The target is a flavin reductase domain FMN-binding protein from the Terrabacteria group.

Target sequence: MTAQASIELDTVAFRETMSRFASGVTIVTTVDEAGVSWGFTASAFCSLSMDPPLVLVCLDKRADCHPVFLRAERFAVSILRLHHRELAVRFATKGADKFAGGLFRGFGAPPLPVVLDALGVVLCRTHARYDGGDHTILIGEVEEAVAGEGKPLVYHNRGFRSLLPQSVSLTGRR

Starting nanobody (VHH), numbered sequentially along the chain: EVQLVESGGGLVQAGGSLRLSCVASGIIDDDNLMAWYRQPPGNERDWVATIFDDIILSADSVKGRFTVSRDNAKNTLYLQMNSLEPEDTATYYCWDQDNSIWGQGTLVTVSS

In silico complex, binder last:
Amino acid sequence: MTAQASIELDTVAFRETMSRFASGVTIVTTVDEAGVSWGFTASAFCSLSMDPPLVLVCLDKRADCHPVFLRAERFAVSILRLHHRELAVRFATKGADKFAGGLFRGFGAPPLPVVLDALGVVLCRTHARYDGGDHTILIGEVEEAVAGEGKPLVYHNRGFRSLLPQSVSLTGRR
Amino acid sequence: EVQLVESGGGLVQAGGSLRLSCVASGIIDDDNLMAWYRQPPGNERDWVATIFDDIILSADSVKGRFTVSRDNAKNTLYLQMNSLEPEDTATYYCWDQDNSIWGQGTLVTVSS
Repeated sequence: MTAQASIELDTVAFRETMSRFASGVTIVTTVDEAGVSWGFTASAFCSLSMDPPLVLVCLDKRADCHPVFLRAERFAVSILRLHHRELAVRFATKGADKFAGGLFRGFGAPPLPVVLDALGVVLCRTHARYDGGDHTILIGEVEEAVAGEGKPLVYHNRGFRSLLPQSVSLTGRR
Repeated sequence: EVQLVESGGGLVQAGGSLRLSCVASGIIDDDNLMAWYRQPPGNERDWVATIFDDIILSADSVKGRFTVSRDNAKNTLYLQMNSLEPEDTATYYCWDQDNSIWGQGTLVTVSS
């Protein structure tokens, strides 16, 4: 008797492989219709388009804030600096008091909470939402963007890293 | 498949101490976000403490009394609970975020 073997993805290998892709870390925030602030930590963030100016971020469907972001007409993305690593863990922790301790300021009109002294902030009008398996892809049209200064918080090999303080010029000959 | 098994719960007098353990059947390491939660009788599950790499966060209600730690060689997460109060009575659950898995829980009862 012969059973036909199925080919299944090695999810350990997939997770390991994806961990090699270095990224920044963000905190994505909104305010609900009752004036309550919500947010989550995301490393799956990228620019999508220049015309119109679009970004995307992926939100786990199991997150407590997911129903709020399904209704949100606006959201903000704070790009994190190295010293924001504890805040990043707080916003990744289900049930934590995320906005305690006051590392936020208002941005935009009406204001959304953004991380104080962020490496960068974009303010978005929700452009679209797409199903992405166990995540929802949120696409935002960028209405305002502010670049700050500092060392980025980097996510690589499933851990937080910093960039080296010096870069070697790739064109440094001549 | 990763499984989590909590142990170390029991009956303890107020002011006492307990150490909870959560043994994983698979490998855990510093780049797993792991946490302890608790469910008081008749209430929802509340966050207690989180560990990720060298970062430790605790709920205000347990700060200074509870300490989370892990031993990667033993695939074990710990919760050291000191100065226990009757309000700490709950079933305590281990959470592994990478695998999205809960343990079955261990009951802690703090008598007055």

All structures and effects on binding described here are computed, not measured.

The first mutant changes I to V at position 55, in the binder's CDR2, where the isoleucine rests against target R85, E86, V89 and F160. The change is predicted to be tolerated but brings no gain, so the starting sequence remains the working design. Valine reaches the same residues, which probably makes the lost methyl group dispensable.

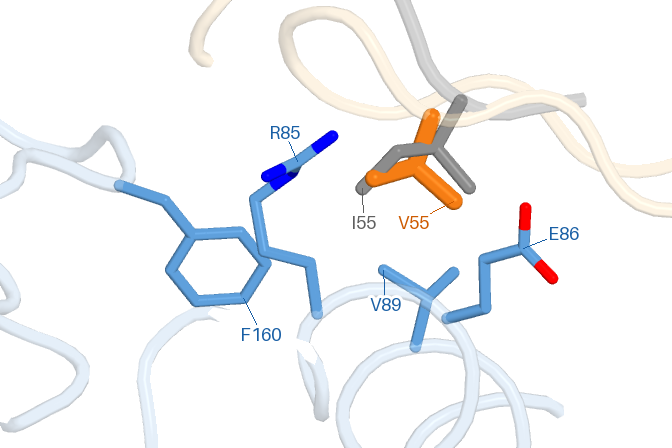
I to V at position 55, with the old side chain in gray, the new one in orange and target R85, E86, V89 and F160 in blue. The close-ups each come from a single predicted structure, whose polar contacts are dashed; a bond that most other predictions lack is treated as absent in the text.

The next mutant combines I to V at position 55 with L to E at position 33, a CDR1 residue that only grazes target V89 and A92. The modelled interaction gets much weaker, and the pair is dropped. The binder can no longer be placed reliably on the target. Since the valine is tolerated alone, suspicion falls on the glutamate, whose charge may be poorly accommodated beside nonpolar side chains.

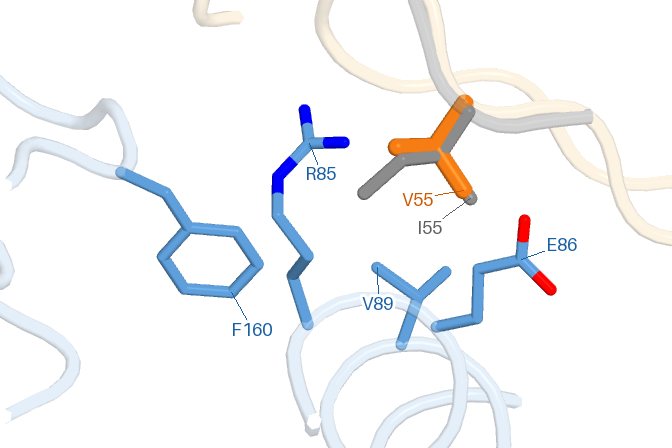
I to V at position 55, with the mutant overlaid on the earlier design's pose, beside target R85, E86, V89 and F160.

Two CDR2 changes follow, D to E at position 53 and I to T at position 56. Binder D53 scarcely reaches target R85, and I56 has no persistent contact with the target. This mutant is predicted to bind more tightly and becomes the working design. E53 forms salt bridges with target R85 and R161, lies against G159 and hydrogen-bonds to the F160 backbone, while binder T50 gains a hydrogen bond to target T93. Glutamate's extra methylene plausibly brings the charge within reach of the arginines. T56 makes no steady contact, though an indirect contribution cannot be excluded.

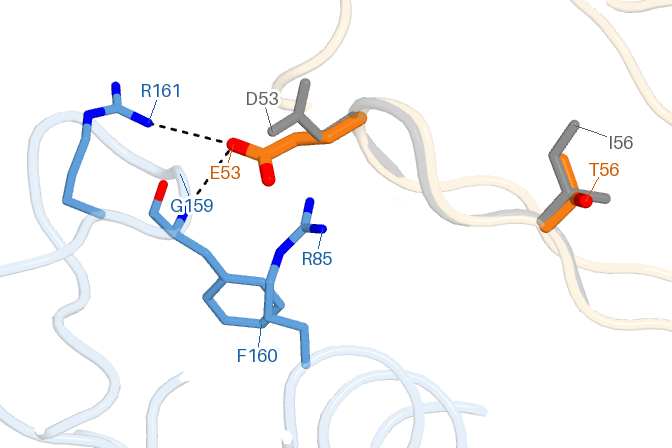
D to E at position 53 and I to T at position 56, with target R85, G159, F160 and R161.

Changing T to I at position 50 replaces the CDR2 threonine that now hydrogen-bonds to target T93. The change is predicted to be severely damaging and is not kept. No reliable binding geometry emerges, so the cause is uncertain, but isoleucine both lacks the hydroxyl and needs more room.

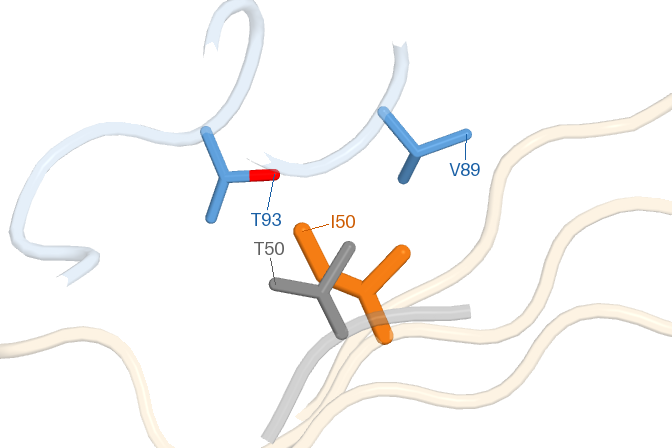
T to I at position 50, with target V89 and T93.

Another mutant carries F to I at position 52 and S to W at position 100. In CDR2, F52 sits against target V89 and F160, and in CDR3, S100 hydrogen-bonds to target R62. The modelled interaction gets weaker, leaving the working design as it is. I52 retains V89 but loses F160, and W100 leans on R62 without the hydrogen bond. Added packing of binder L57 with target E86 and binder W102 with target K94 does not compensate. Either the lost aromatic contact or the lost polar one could be responsible.

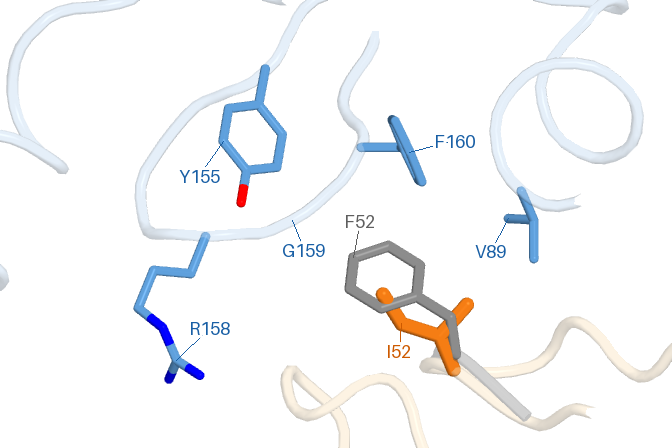
F to I at position 52, with target V89, Y155, R158, G159 and F160.

In CDR1, D to N at position 31 alters a residue that lies against target R158. The change is predicted to be advantageous and joins E53 and T56 in the working design. N31 keeps that packing, hydrogen-bonds to the backbone of target N157 and uses its own backbone to bond with R158. A neutral amide may suit this loop better than a carboxylate, particularly with the acidic binder residues D29 and D98 already engaging R158.

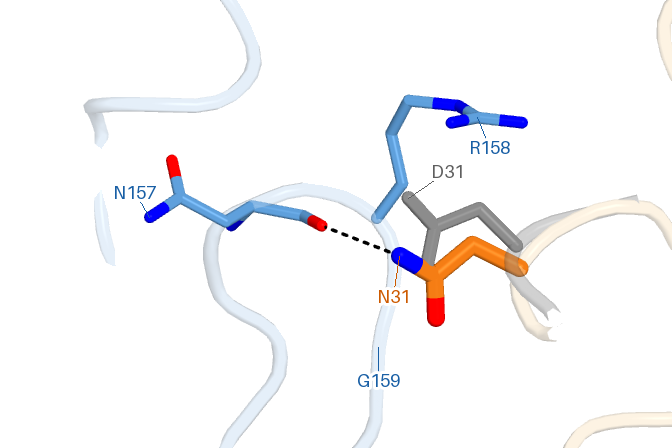
D to N at position 31, with target N157, R158 and G159.

Next, D to W at position 54 is paired with L to F at position 57, both in CDR2. D54 forms a salt bridge with target R85, and L57 covers target V89 and R90. The mutant is predicted to bind far more weakly and is set aside. W54 hardly meets R85, whereas F57 keeps the leucine's partners. Binder N31 also loses its bond to target N157. The missing salt bridge is a plausible cause, although the bulk of either ring could contribute.

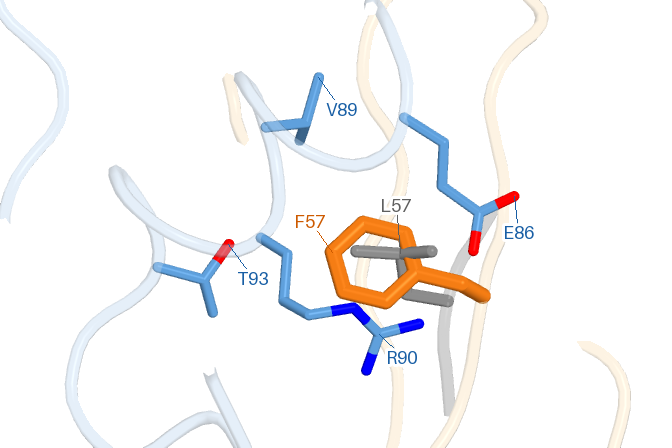
L to F at position 57, with target E86, V89, R90 and T93.

Changing N to V at position 31 removes the asparagine that hydrogen-bonds with target N157 and R158. Predicted binding stays about level, and the working design keeps N31. Valine rests on R158 without those hydrogen bonds, suggesting that the earlier gain owes more to removing aspartate's charge than to the bonds themselves.

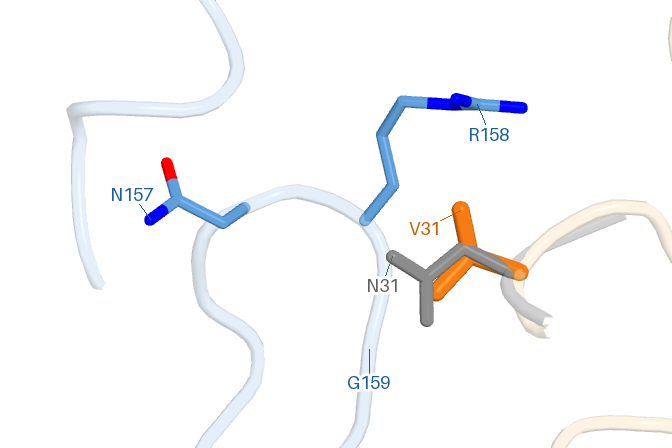
N to V at position 31, with target N157, R158 and G159.

The change of E to F at position 53 replaces the glutamate that bridges target R85 and R161 and contacts G159 and F160. It is predicted to be damaging, so E53 stays. Phenylalanine touches only G159, giving up the salt bridges and the bond to the F160 backbone, and binder D29 loses its salt bridge to target R158. Nonpolar bulk appears to be a poor substitute for a carboxylate between these arginines.

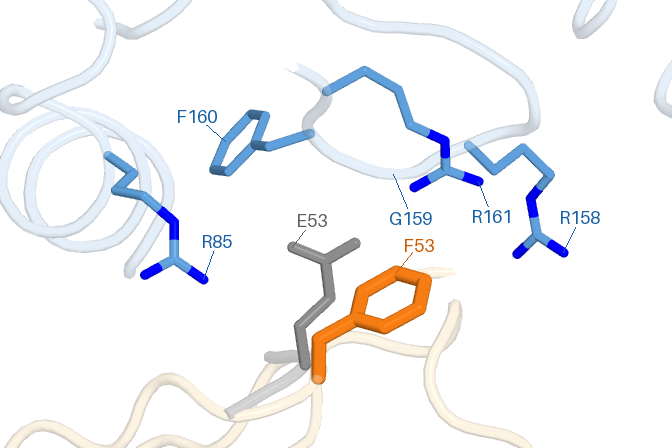
E to F at position 53, with target R85, R158, G159, F160 and R161.

A further mutant has E to L at position 53 and L to F at position 57, replacing the same bridging glutamate and the leucine over target V89 and R90. The modelled interaction weakens, and neither change is retained. L53 contacts only target F160, while F57 extends its packing to target E86. Binder N31 trades its bond to the target N157 backbone for one to the R158 backbone. Loss of the acid is again a likely reason, but the effect of F57 is not isolated.

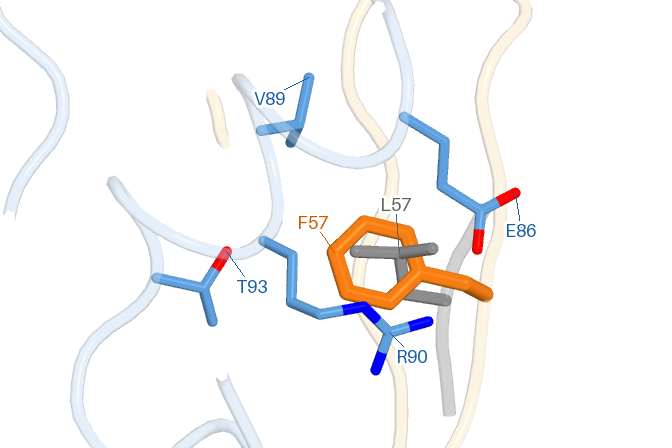
L to F at position 57, shown among target E86, V89, R90 and T93.

The change of T to I at position 50 is now made in the design carrying N31, where the threonine only brushes target V89 and T93. Predicted binding is much weaker, and the threonine is kept. This time the isoleucine can be placed, and it packs against V89 and T93. These contacts do not explain the loss, although crowding or the missing hydroxyl would fit both attempts.

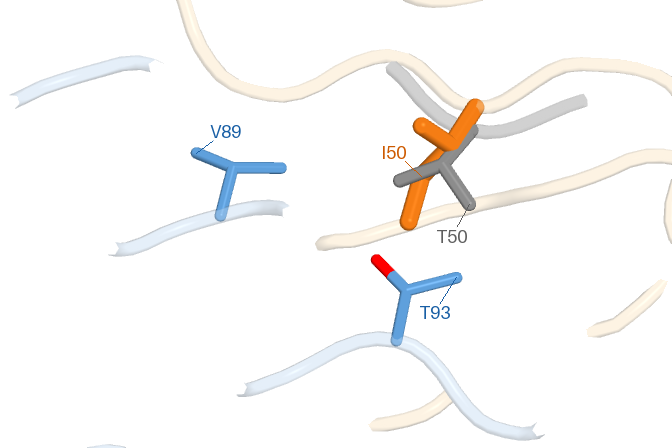
T to I at position 50, beside target V89 and T93.

Changing D to E at position 54 lengthens the acid paired with target R85. The modelled interaction is essentially unchanged, and D54 remains. Glutamate preserves the salt bridge, so charge seems to matter more here than length. Binder N31 loses its bond to target N157 at no evident cost.

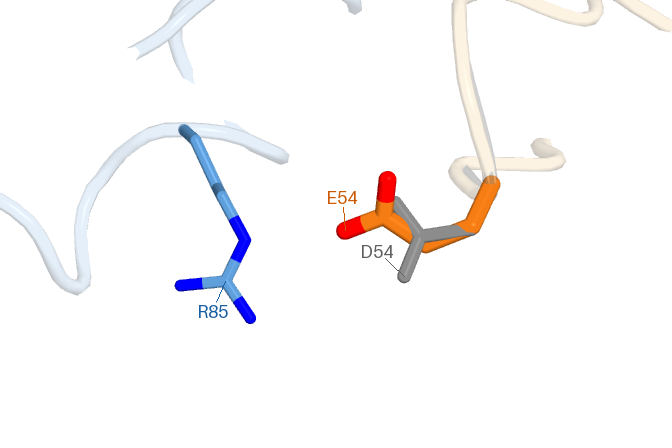
D to E at position 54, with target R85.

With N to M at position 31, a flexible nonpolar side chain replaces the amide beside target N157 and R158. The change is predicted to be tolerated, without a benefit, and is not adopted. M31 keeps the packing and its own backbone bond to R158 but loses the bond to N157, further evidence that this bond is optional.

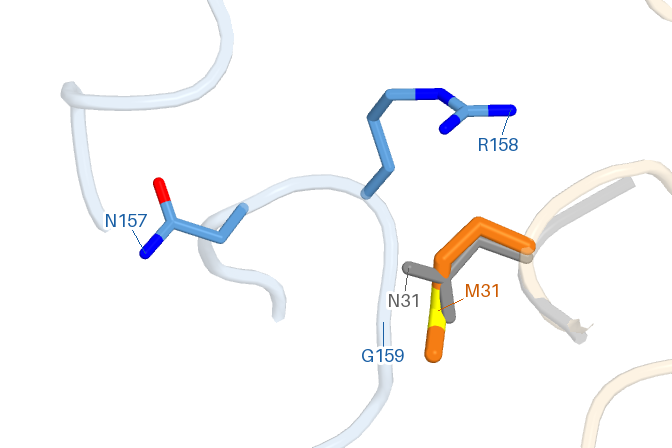
N to M at position 31, with target N157, R158 and G159.

The following mutant combines N to K at position 31 with I to Q at position 55. The asparagine engages target N157 and R158, and the isoleucine contacts target R85, E86, V89 and F160. Together the changes are predicted to be damaging, and both are discarded. K31 retains the asparagine's contacts but brings a positive charge near target R161, and binder D29 loses its salt bridge to target R158. Q55 touches R85 and bonds to the E86 backbone but leaves V89 and F160. Charge repulsion, lost hydrophobic packing or both may account for the result.

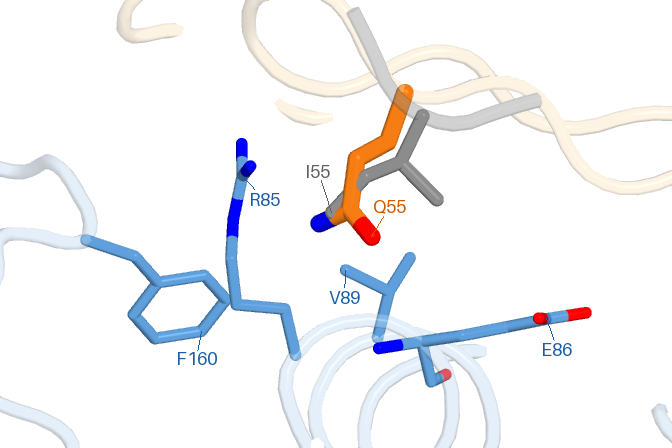
I to Q at position 55, with target R85, E86, V89 and F160.

Changing L to V at position 33 shortens a side chain in only light contact with target V89, A92 and T93. The mutant is predicted to bind more weakly and is not carried forward. Valine has no lasting contact with the target. Such faint contacts explain little on their own, and leucine may also support neighbouring binder residues.

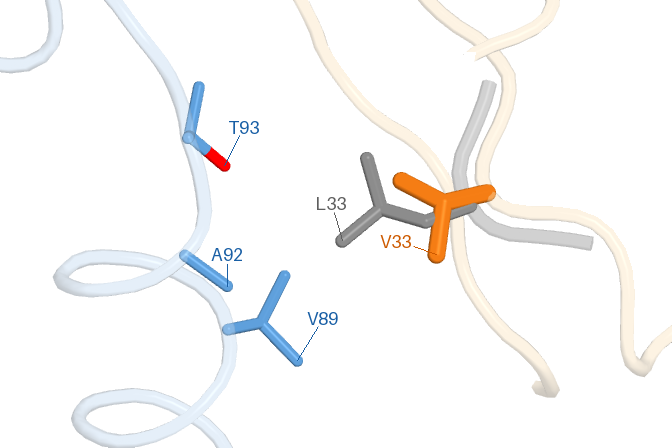
L to V at position 33, with target V89, A92 and T93.

The best design overall is predicted to bind more tightly than the starting nanobody, with a confidently modelled interface. It carries D to N at position 31, D to E at position 53 and I to T at position 56.

Final sequence: EVQLVESGGGLVQAGGSLRLSCVASGIIDDNNLMAWYRQPPGNERDWVATIFEDITLSADSVKGRFTVSRDNAKNTLYLQMNSLEPEDTATYYCWDQDNSIWGQGTLVTVSS

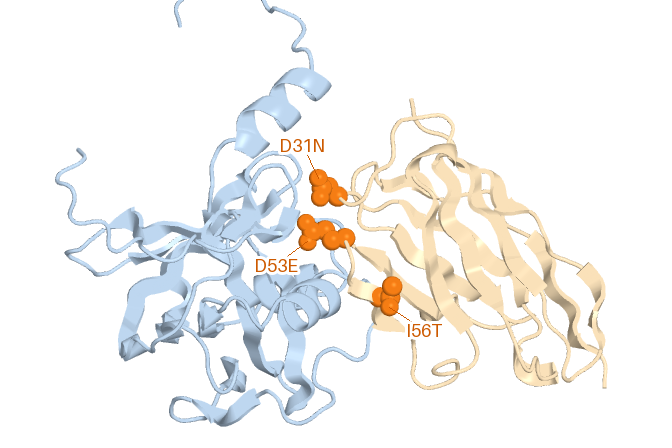
The final complex, with the target in pale blue, the binder in pale orange and the side chains that differ from the start as orange spheres.

Against this target, the predictions favor acidic binder residues facing the arginines, around a hydrophobic centre. Glutamate at position 53 reaches target R85 and R161, and either acid at position 54 pairs with R85. Binder F52, I55 (or valine) and L57 cover the patch around target V89 and F160. Position 31 does best when uncharged, with asparagine, valine and methionine about equal. Other contacts are present but untested: binder D29 and D98 pair with target R158, and framework Y37 and W47 meet the target loop from T93 to A96.

The predictions also favor keeping binder L33 and T50 despite their light contacts, and avoiding valine at 33, isoleucine at 50 and nonpolar residues at 53. On the less certain evidence of paired changes, they argue against glutamate at 33, lysine at 31 with glutamine at 55, isoleucine at 52 with tryptophan at 100, and tryptophan at 54 with phenylalanine at 57.